# Mutations in a minibinder against FliS

The target was the flagellar secretion chaperone FliS from Gammaproteobacteria.

Target sequence: MYSTNSAAAQYKRINTESALEQANPHQLIQMLMNGAIERLIQAKAAMQNGDIPLKGLLLGKATMIIAGLQSSLDPKHSRDLVDNLDALYDYMQRRLLEANIKNDPVMIDEVSNLMRTVKSAWDAIAPAA

Starting binder: MSGLSSSEISYYEEYEKAKKAFLKALKALYNLIYAVEDGKNIKKELKEFKKRLKEFAKYGDPFLIEFFLYWLKKLESQ

In silico complex, binder last:
Amino acid sequence: MYSTNSAAAQYKRINTESALEQANPHQLIQMLMNGAIERLIQAKAAMQNGDIPLKGLLLGKATMIIAGLQSSLDPKHSRDLVDNLDALYDYMQRRLLEANIKNDPVMIDEVSNLMRTVKSAWDAIAPAA
Amino acid sequence: MSGLSSSEISYYEEYEKAKKAFLKALKALYNLIYAVEDGKNIKKELKEFKKRLKEFAKYGDPFLIEFFLYWLKKLESQ
Repeated sequence: MYSTNSAAAQYKRINTESALEQANPHQLIQMLMNGAIERLIQAKAAMQNGDIPLKGLLLGKATMIIAGLQSSLDPKHSRDLVDNLDALYDYMQRRLLEANIKNDPVMIDEVSNLMRTVKSAWDAIAPAA
Repeated sequence: MSGLSSSEISYYEEYEKAKKAFLKALKALYNLIYAVEDGKNIKKELKEFKKRLKEFAKYGDPFLIEFFLYWLKKLESQ
């Protein structure tokens, strides 16, 4: 209940304000989002193949990239949007830790889907010419 | 939970070191990008980014090293 409706509102706010005031590097964020998604796909496959060390490594790398996205938030923009997206990235990191501990691929899928939604909103923003 | 082995403790310590190095390299990359966008002399920011990338490379995921190198090449050619 908490994350689904709140996540949609966060994406809408970011998309609107990013189109007007965003000055951060658009392509850099796209590459980090893609890198996280790819690591999550590979981690799920490793988990399903029983390769526990590889799964842990890949979830760790995805979690680190998400921490990087979180650190990229500019506190000079809307405080509500930054706080909400910060909380979403924090949730993703906590969920991936739980997925790793419980060896649960559904939790990996949940975070993958959240990241794809964030990326879709980010991709819809035209980079500055 | 309280039964963490020596290898498990070492894994968490190594992860935290890698994460710190990654975040420092990422911050230096942002500073470099903004300096380029502002039309400023970038010598200081470029030197700092190269330093942080070298430190991160000791721990690094090949993808993230390639990511940083892509940006280094792109920004040096600007």

Nothing here was measured: all structures and effects on binding came from a structure prediction model.

## The interface rim and the binder's third helix

Given Y34I and D61Y, predicted binding dropped sharply, and the starting design remained the parent sequence. Binder Y34, in helix 1, had grazed target A23 and N24, while D61, in a loop, had formed a salt bridge with target R39 and lain against K61. The variant had no reliable pose. Losing an acid beside two basic residues may have mattered, but the mutations were not separated.

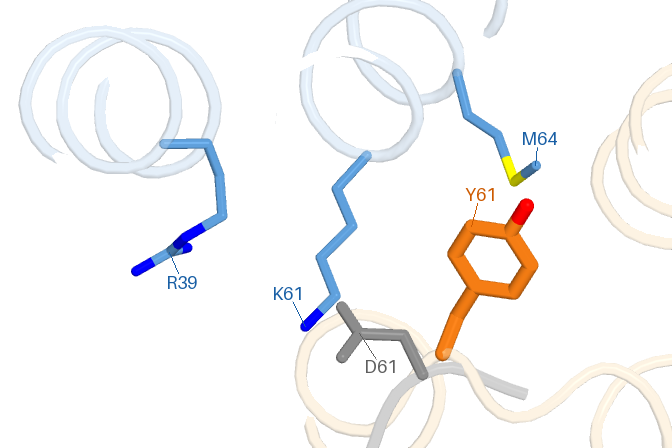
D61Y near target R39, K61 and M64, with the old side chain gray, the new one orange and target residues blue. Each close-up shows one of several predicted models, with close polar atoms joined by dashes; the text goes by what most predictions agree on, which may be fewer bonds.

F67G was a large predicted regression from the parent sequence. Binder F67, in helix 3, had rested on target L28, M31 and L32, and the model could not place the variant with confidence. Glycine probably left this hydrophobic patch uncovered and may also have loosened the helix.

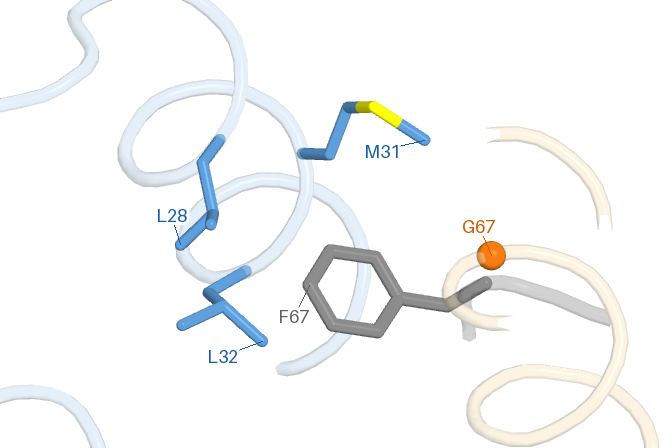
F67G, laid onto the earlier pose, with target L28, M31 and L32.

The model indicated that Y34R weakened the interface. The binder's light touch on target A23 and N24 gave way to an equally marginal one on target D74. Arginine can pair with aspartate, but no salt bridge appeared, and such faint contacts did not explain the loss.

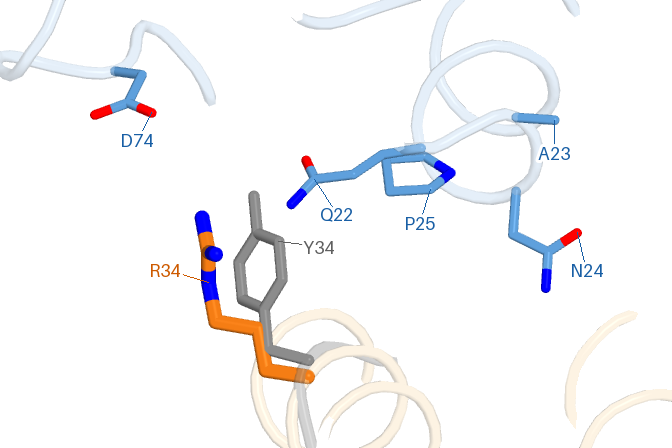
Y34R with target Q22 to P25 and D74.

For the variant with K19L and E37M, both in helix 1, predicted affinity improved, and it became the parent sequence. Binder L19 lay against target M64, as the lysine had. Where E37 had only brushed target A23, M37 reached L20, A23 and P25. Binder V36 and L75 also settled onto target A23 and binder K74 onto Q22, although binder F22 lost target I65. Nonpolar side chains plausibly suited these nonpolar surfaces better than charges, but neither mutation could be credited alone.

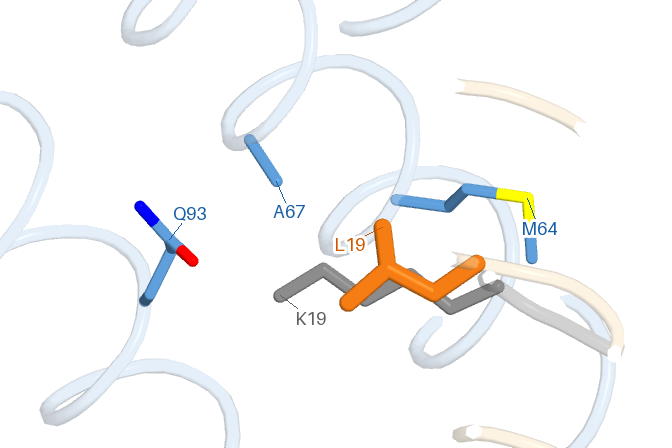
K19L with target M64, A67 and Q93.

With F63M and Y70Q, both in helix 3, the binder was predicted to rank far below the parent sequence. Binder F63 had covered target G35, R39 and I65; methionine kept only R39. Binder Y70 had hydrogen-bonded to target Q27 and leaned on M31, whereas glutamine held no lasting contact. Binder I33 shifted to target N24 and L28, and F22 regained I65, but I33, V36 and L75 all left target A23. Either missing ring could have been responsible.

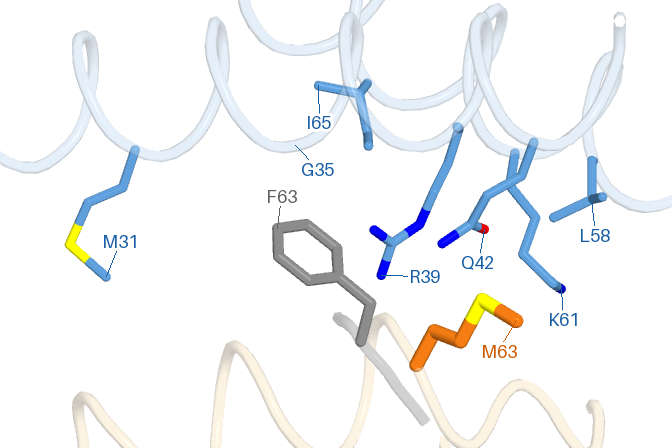
F63M with target residues including G35, R39 and I65.

## Around target L28, M31 and G68

Modelled binding fell steeply given W71F. Binder W71, in helix 3, had spanned target N24, Q27, L28 and M31, and the variant gave no trustworthy pose. Phenylalanine is also aromatic, so the larger indole surface seemed to be what this patch needed.

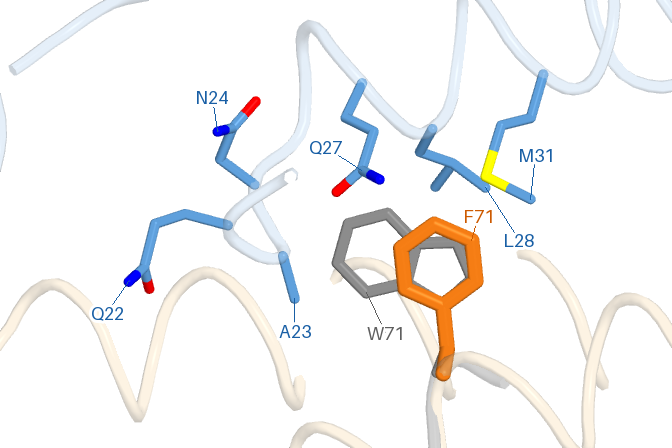
W71F with target residues including N24, Q27, L28 and M31.

Y12F with L23F was computed to be a major step back from the parent sequence. In helix 1, Y12 had just reached target L97, and L23 had skimmed target A67, G68 and S71. No dependable pose remained. A ring at 23 might have crowded the target helix, but these slight contacts did not settle the cause.

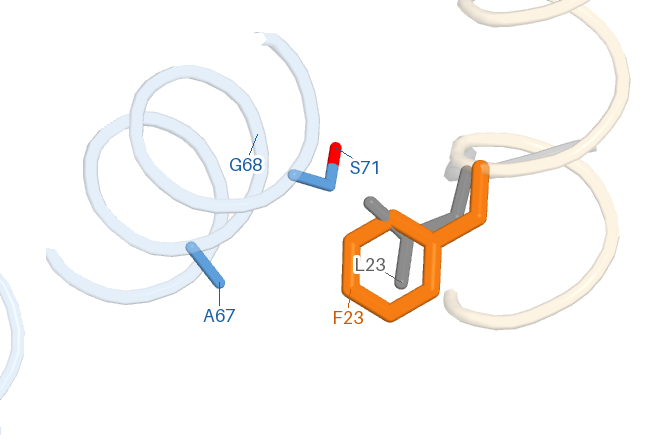
L23F with target A67, G68 and S71.

According to the model, L26K with F63L greatly weakened the interface. Binder L26, in helix 1, had sat on target L32 and G68, and binder F63 on G35, R39 and I65. The variant could not be confidently positioned. Burying a lysine is usually costly, and leucine offers less flat surface than phenylalanine, so both may have contributed.

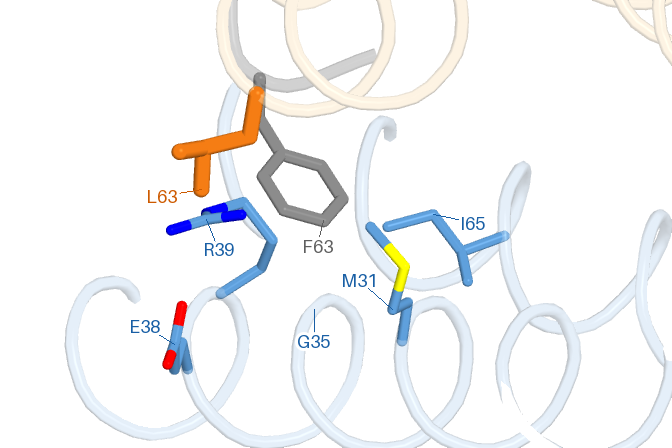
F63L, laid onto the earlier pose, with target residues including G35, R39 and I65.

For the L26H and S77Q variant, predicted affinity declined severely, with no convincing pose. Binder S77, late in helix 3, had hardly met target Q22. That made the polar histidine, replacing a leucine against target L32 and G68, the likelier cause, though it was not isolated.

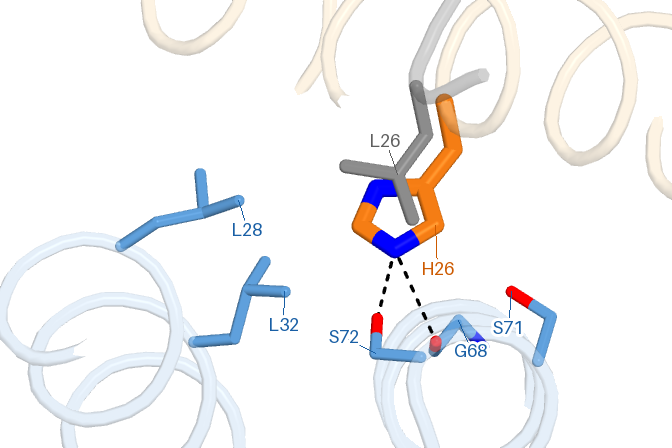
L26H with target L28, L32, G68, S71 and S72.

With F67L, the binder likely ranked above the parent sequence as a predicted binder, and the mutation was carried forward. Leucine stayed on target M31 but gave up the ring's contacts with L28 and L32, so the contacts alone did not explain the gain. Taken with F67G, the result suggested that this position needed some hydrophobic bulk, but that a smaller side chain than phenylalanine fitted more easily.

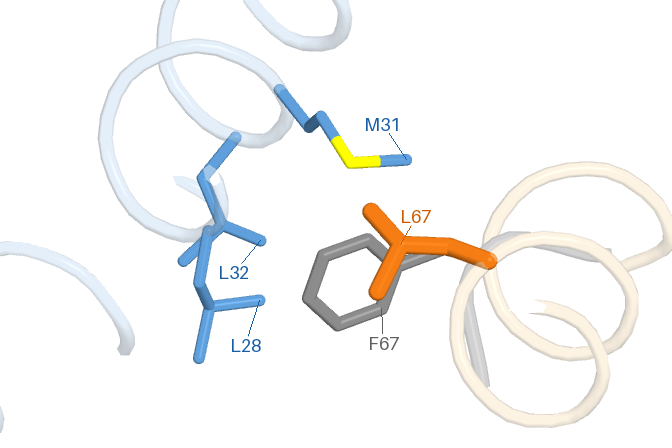
F67L with target L28, M31 and L32.

## The binder's N-terminus and the surface around target M64

Given S2P, predicted binding stayed about level, and the mutation was not kept. Neither serine nor proline in the binder's N-terminal loop made lasting contact with the target.

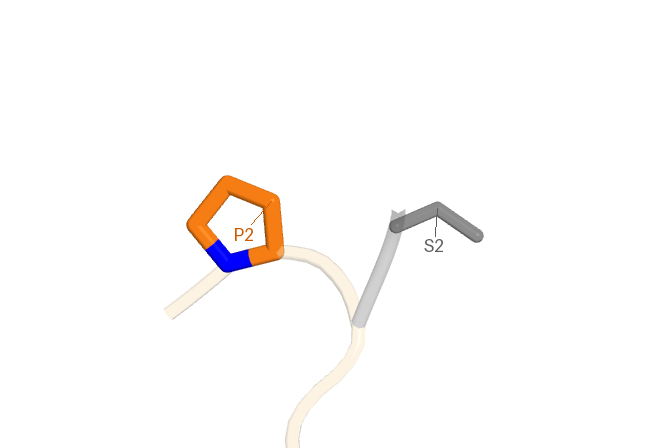
S2P, with the old binder laid onto the new pose and no target residue close enough to draw.

F22L was a heavy predicted setback relative to the parent sequence. Binder F22, in helix 1, had stretched across target M64, I65 and G68, while leucine reached only M64. Glycine leaves a hollow on a helix surface, and the ring probably filled the one at target G68 as leucine could not.

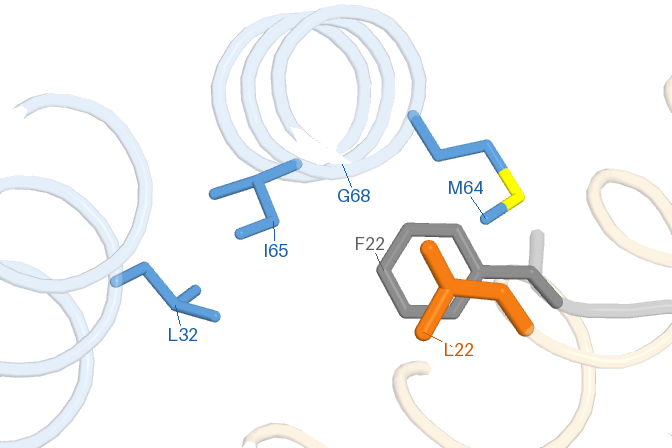
F22L with target L32, M64, I65 and G68.

The model suggested that A18E strengthened the interface, and this variant became the parent sequence. Binder A18, in helix 1, had scarcely reached target M64. Glutamate lay along M64 and formed a salt bridge with target K61, while binder D61 lost its bridge to target R39. Added packing and a well-placed charge apparently outweighed that loss.

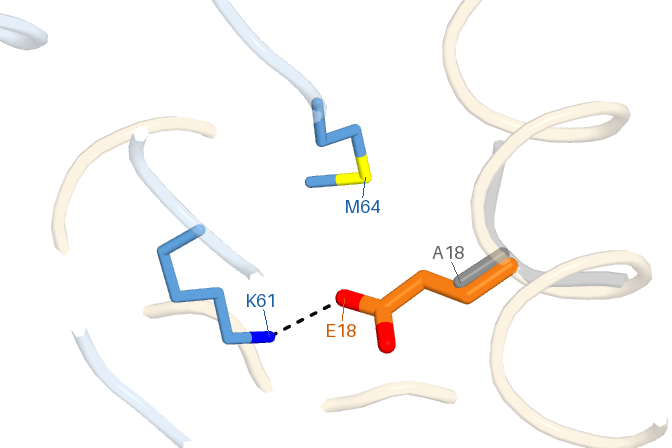
A18E with target K61 and M64.

For the S2P and Y15F variant, computed affinity declined. Binder position 2 again stayed off the target. In helix 1, F15 kept the tyrosine's packing on target G60 and M64 but could not make its hydrogen bond to the M64 backbone. Binder D61 also switched its salt bridge from target K61 to R39. Since S2P had been neutral in an earlier parent sequence, the missing hydroxyl was the main suspect.

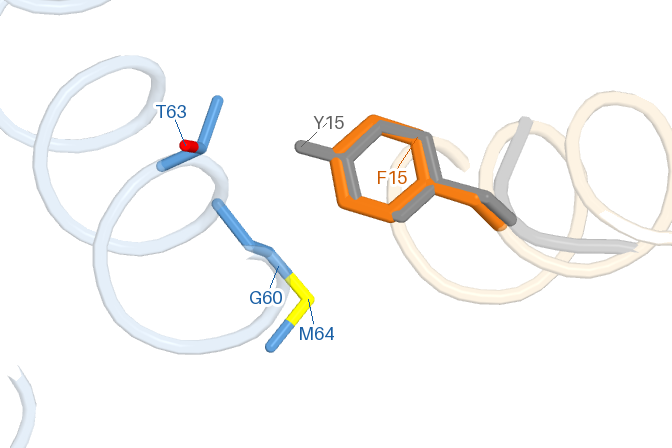
Y15F with target G60, T63 and M64.

## Along helix 3 and across to target G60

With L75D, the binder was predicted to fall well below the parent sequence. Binder L75, near the end of helix 3, had rested on target A23, and the variant had no reliable placement. A carboxylate was probably a poor partner for that methyl group and may have disturbed the binder's own packing.

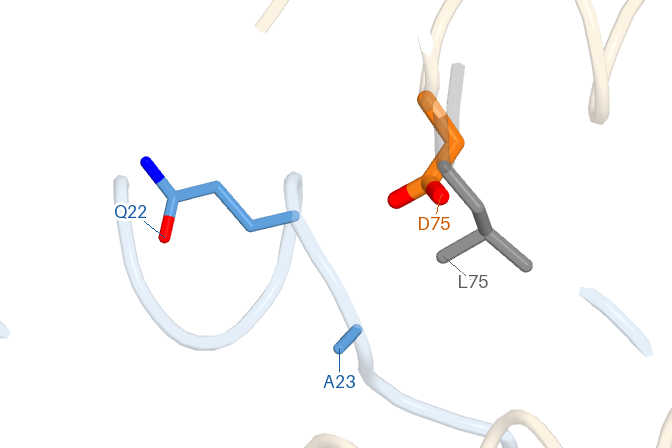
L75D, laid onto the earlier pose, with target Q22 and A23.

Expected binding dropped markedly given L29Y and W71E. Binder position 29, in helix 1, still met target L28, but E71 only grazed L28 where tryptophan had covered Q27, L28 and M31. Binder F22, L26 and Y30 lost target I65, L32 and L28, respectively, although binder L67 gained L28 and D61 regained its bridge to R39. The result agreed with W71F in pointing to the indole, but L29Y may have shared the blame.

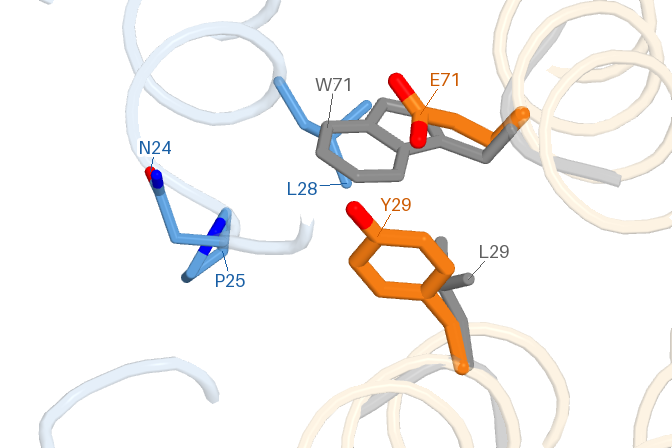
W71E and L29Y, with the old binder laid onto the new pose, beside target N24, P25 and L28.

P62E brought essentially no predicted change from the parent sequence and was not carried forward. Neither residue, at the start of the binder's helix 3, engaged the target steadily. Binder Y15 lost its packing on target M64 at no evident cost.

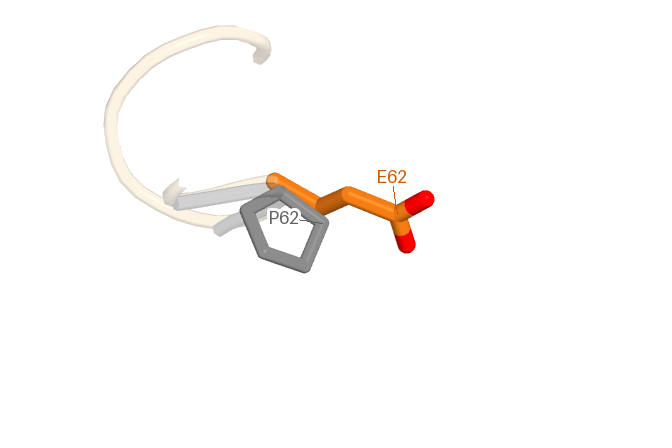
P62E, with no target residue close enough to draw.

In the model, Y15H with Q78E weakened the interface. Binder H15 held no stable contact, giving up both the packing on target G60 and M64 and the backbone hydrogen bond. At the binder's C-terminus, a faint contact moved from target Q22 to E21. Binder K74 left target Q22, and D61 regained its bridge to R39. Histidine may have been too short to stand in for tyrosine, though placing a glutamate near target E21 could also have hurt.

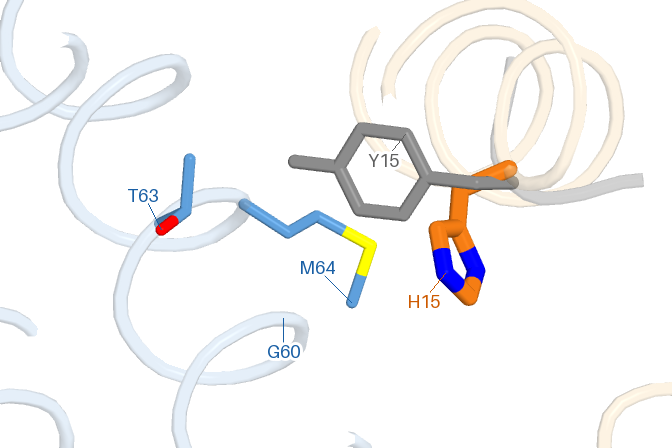
Y15H with target G60, T63 and M64.

For Y15F alone, predicted affinity declined. The ring still lay on target G60 and M64, the backbone hydrogen bond was gone, and binder D61 again traded target K61 for R39. This isolated the mutation and supported a role for the tyrosine hydroxyl.

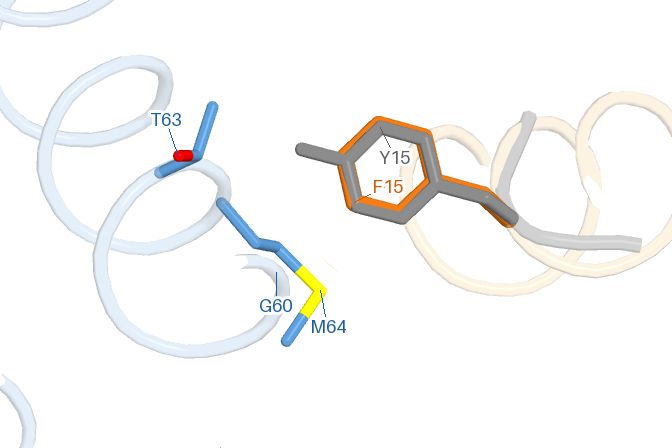
Y15F on its own with target G60, T63 and M64.

## What the predictions favored against FliS

The best design carried A18E, K19L, E37M and F67L. It was predicted to bind far better than the starting design, with a confidently modelled interface.

Final binder: MSGLSSSEISYYEEYEKELKAFLKALKALYNLIYAVMDGKNIKKELKEFKKRLKEFAKYGDPFLIELFLYWLKKLESQ

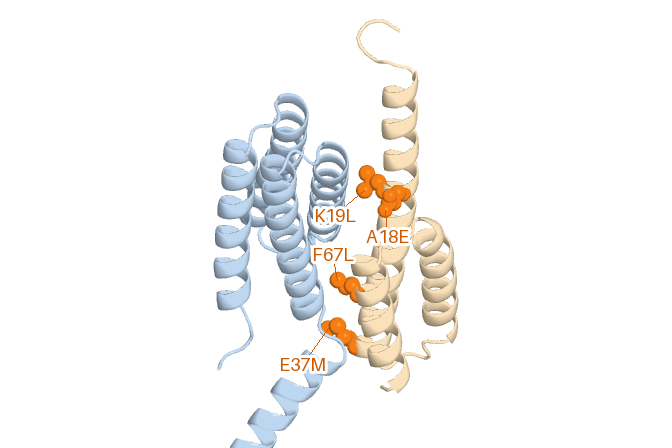
The final complex, with the target pale blue, the binder pale orange and side chains that differ from the start as orange spheres.

The predictions favored a largely hydrophobic face built from binder helices 1 and 3. Single mutations supported phenylalanine at 22 over target M64, I65 and G68, tryptophan at 71 over Q27, L28 and M31, and a medium-sized leucine at 67 against M31. They also favored leucine over aspartate at 75, beside target A23. Evidence for binder L19, L26, M37, F63 and Y70 came only from paired mutations, and pointed to nonpolar or aromatic side chains there.

The favored polar contacts were specific: a tyrosine at binder 15 to hydrogen-bond with the target M64 backbone, and a glutamate at 18 to pair with target K61. Binder positions 2 and 62, away from the target, tolerated the mutations tried. The predictions argued against shrinking F22 or W71, glycine at 67, arginine at 34, and polar or charged side chains on the target's hydrophobic patches.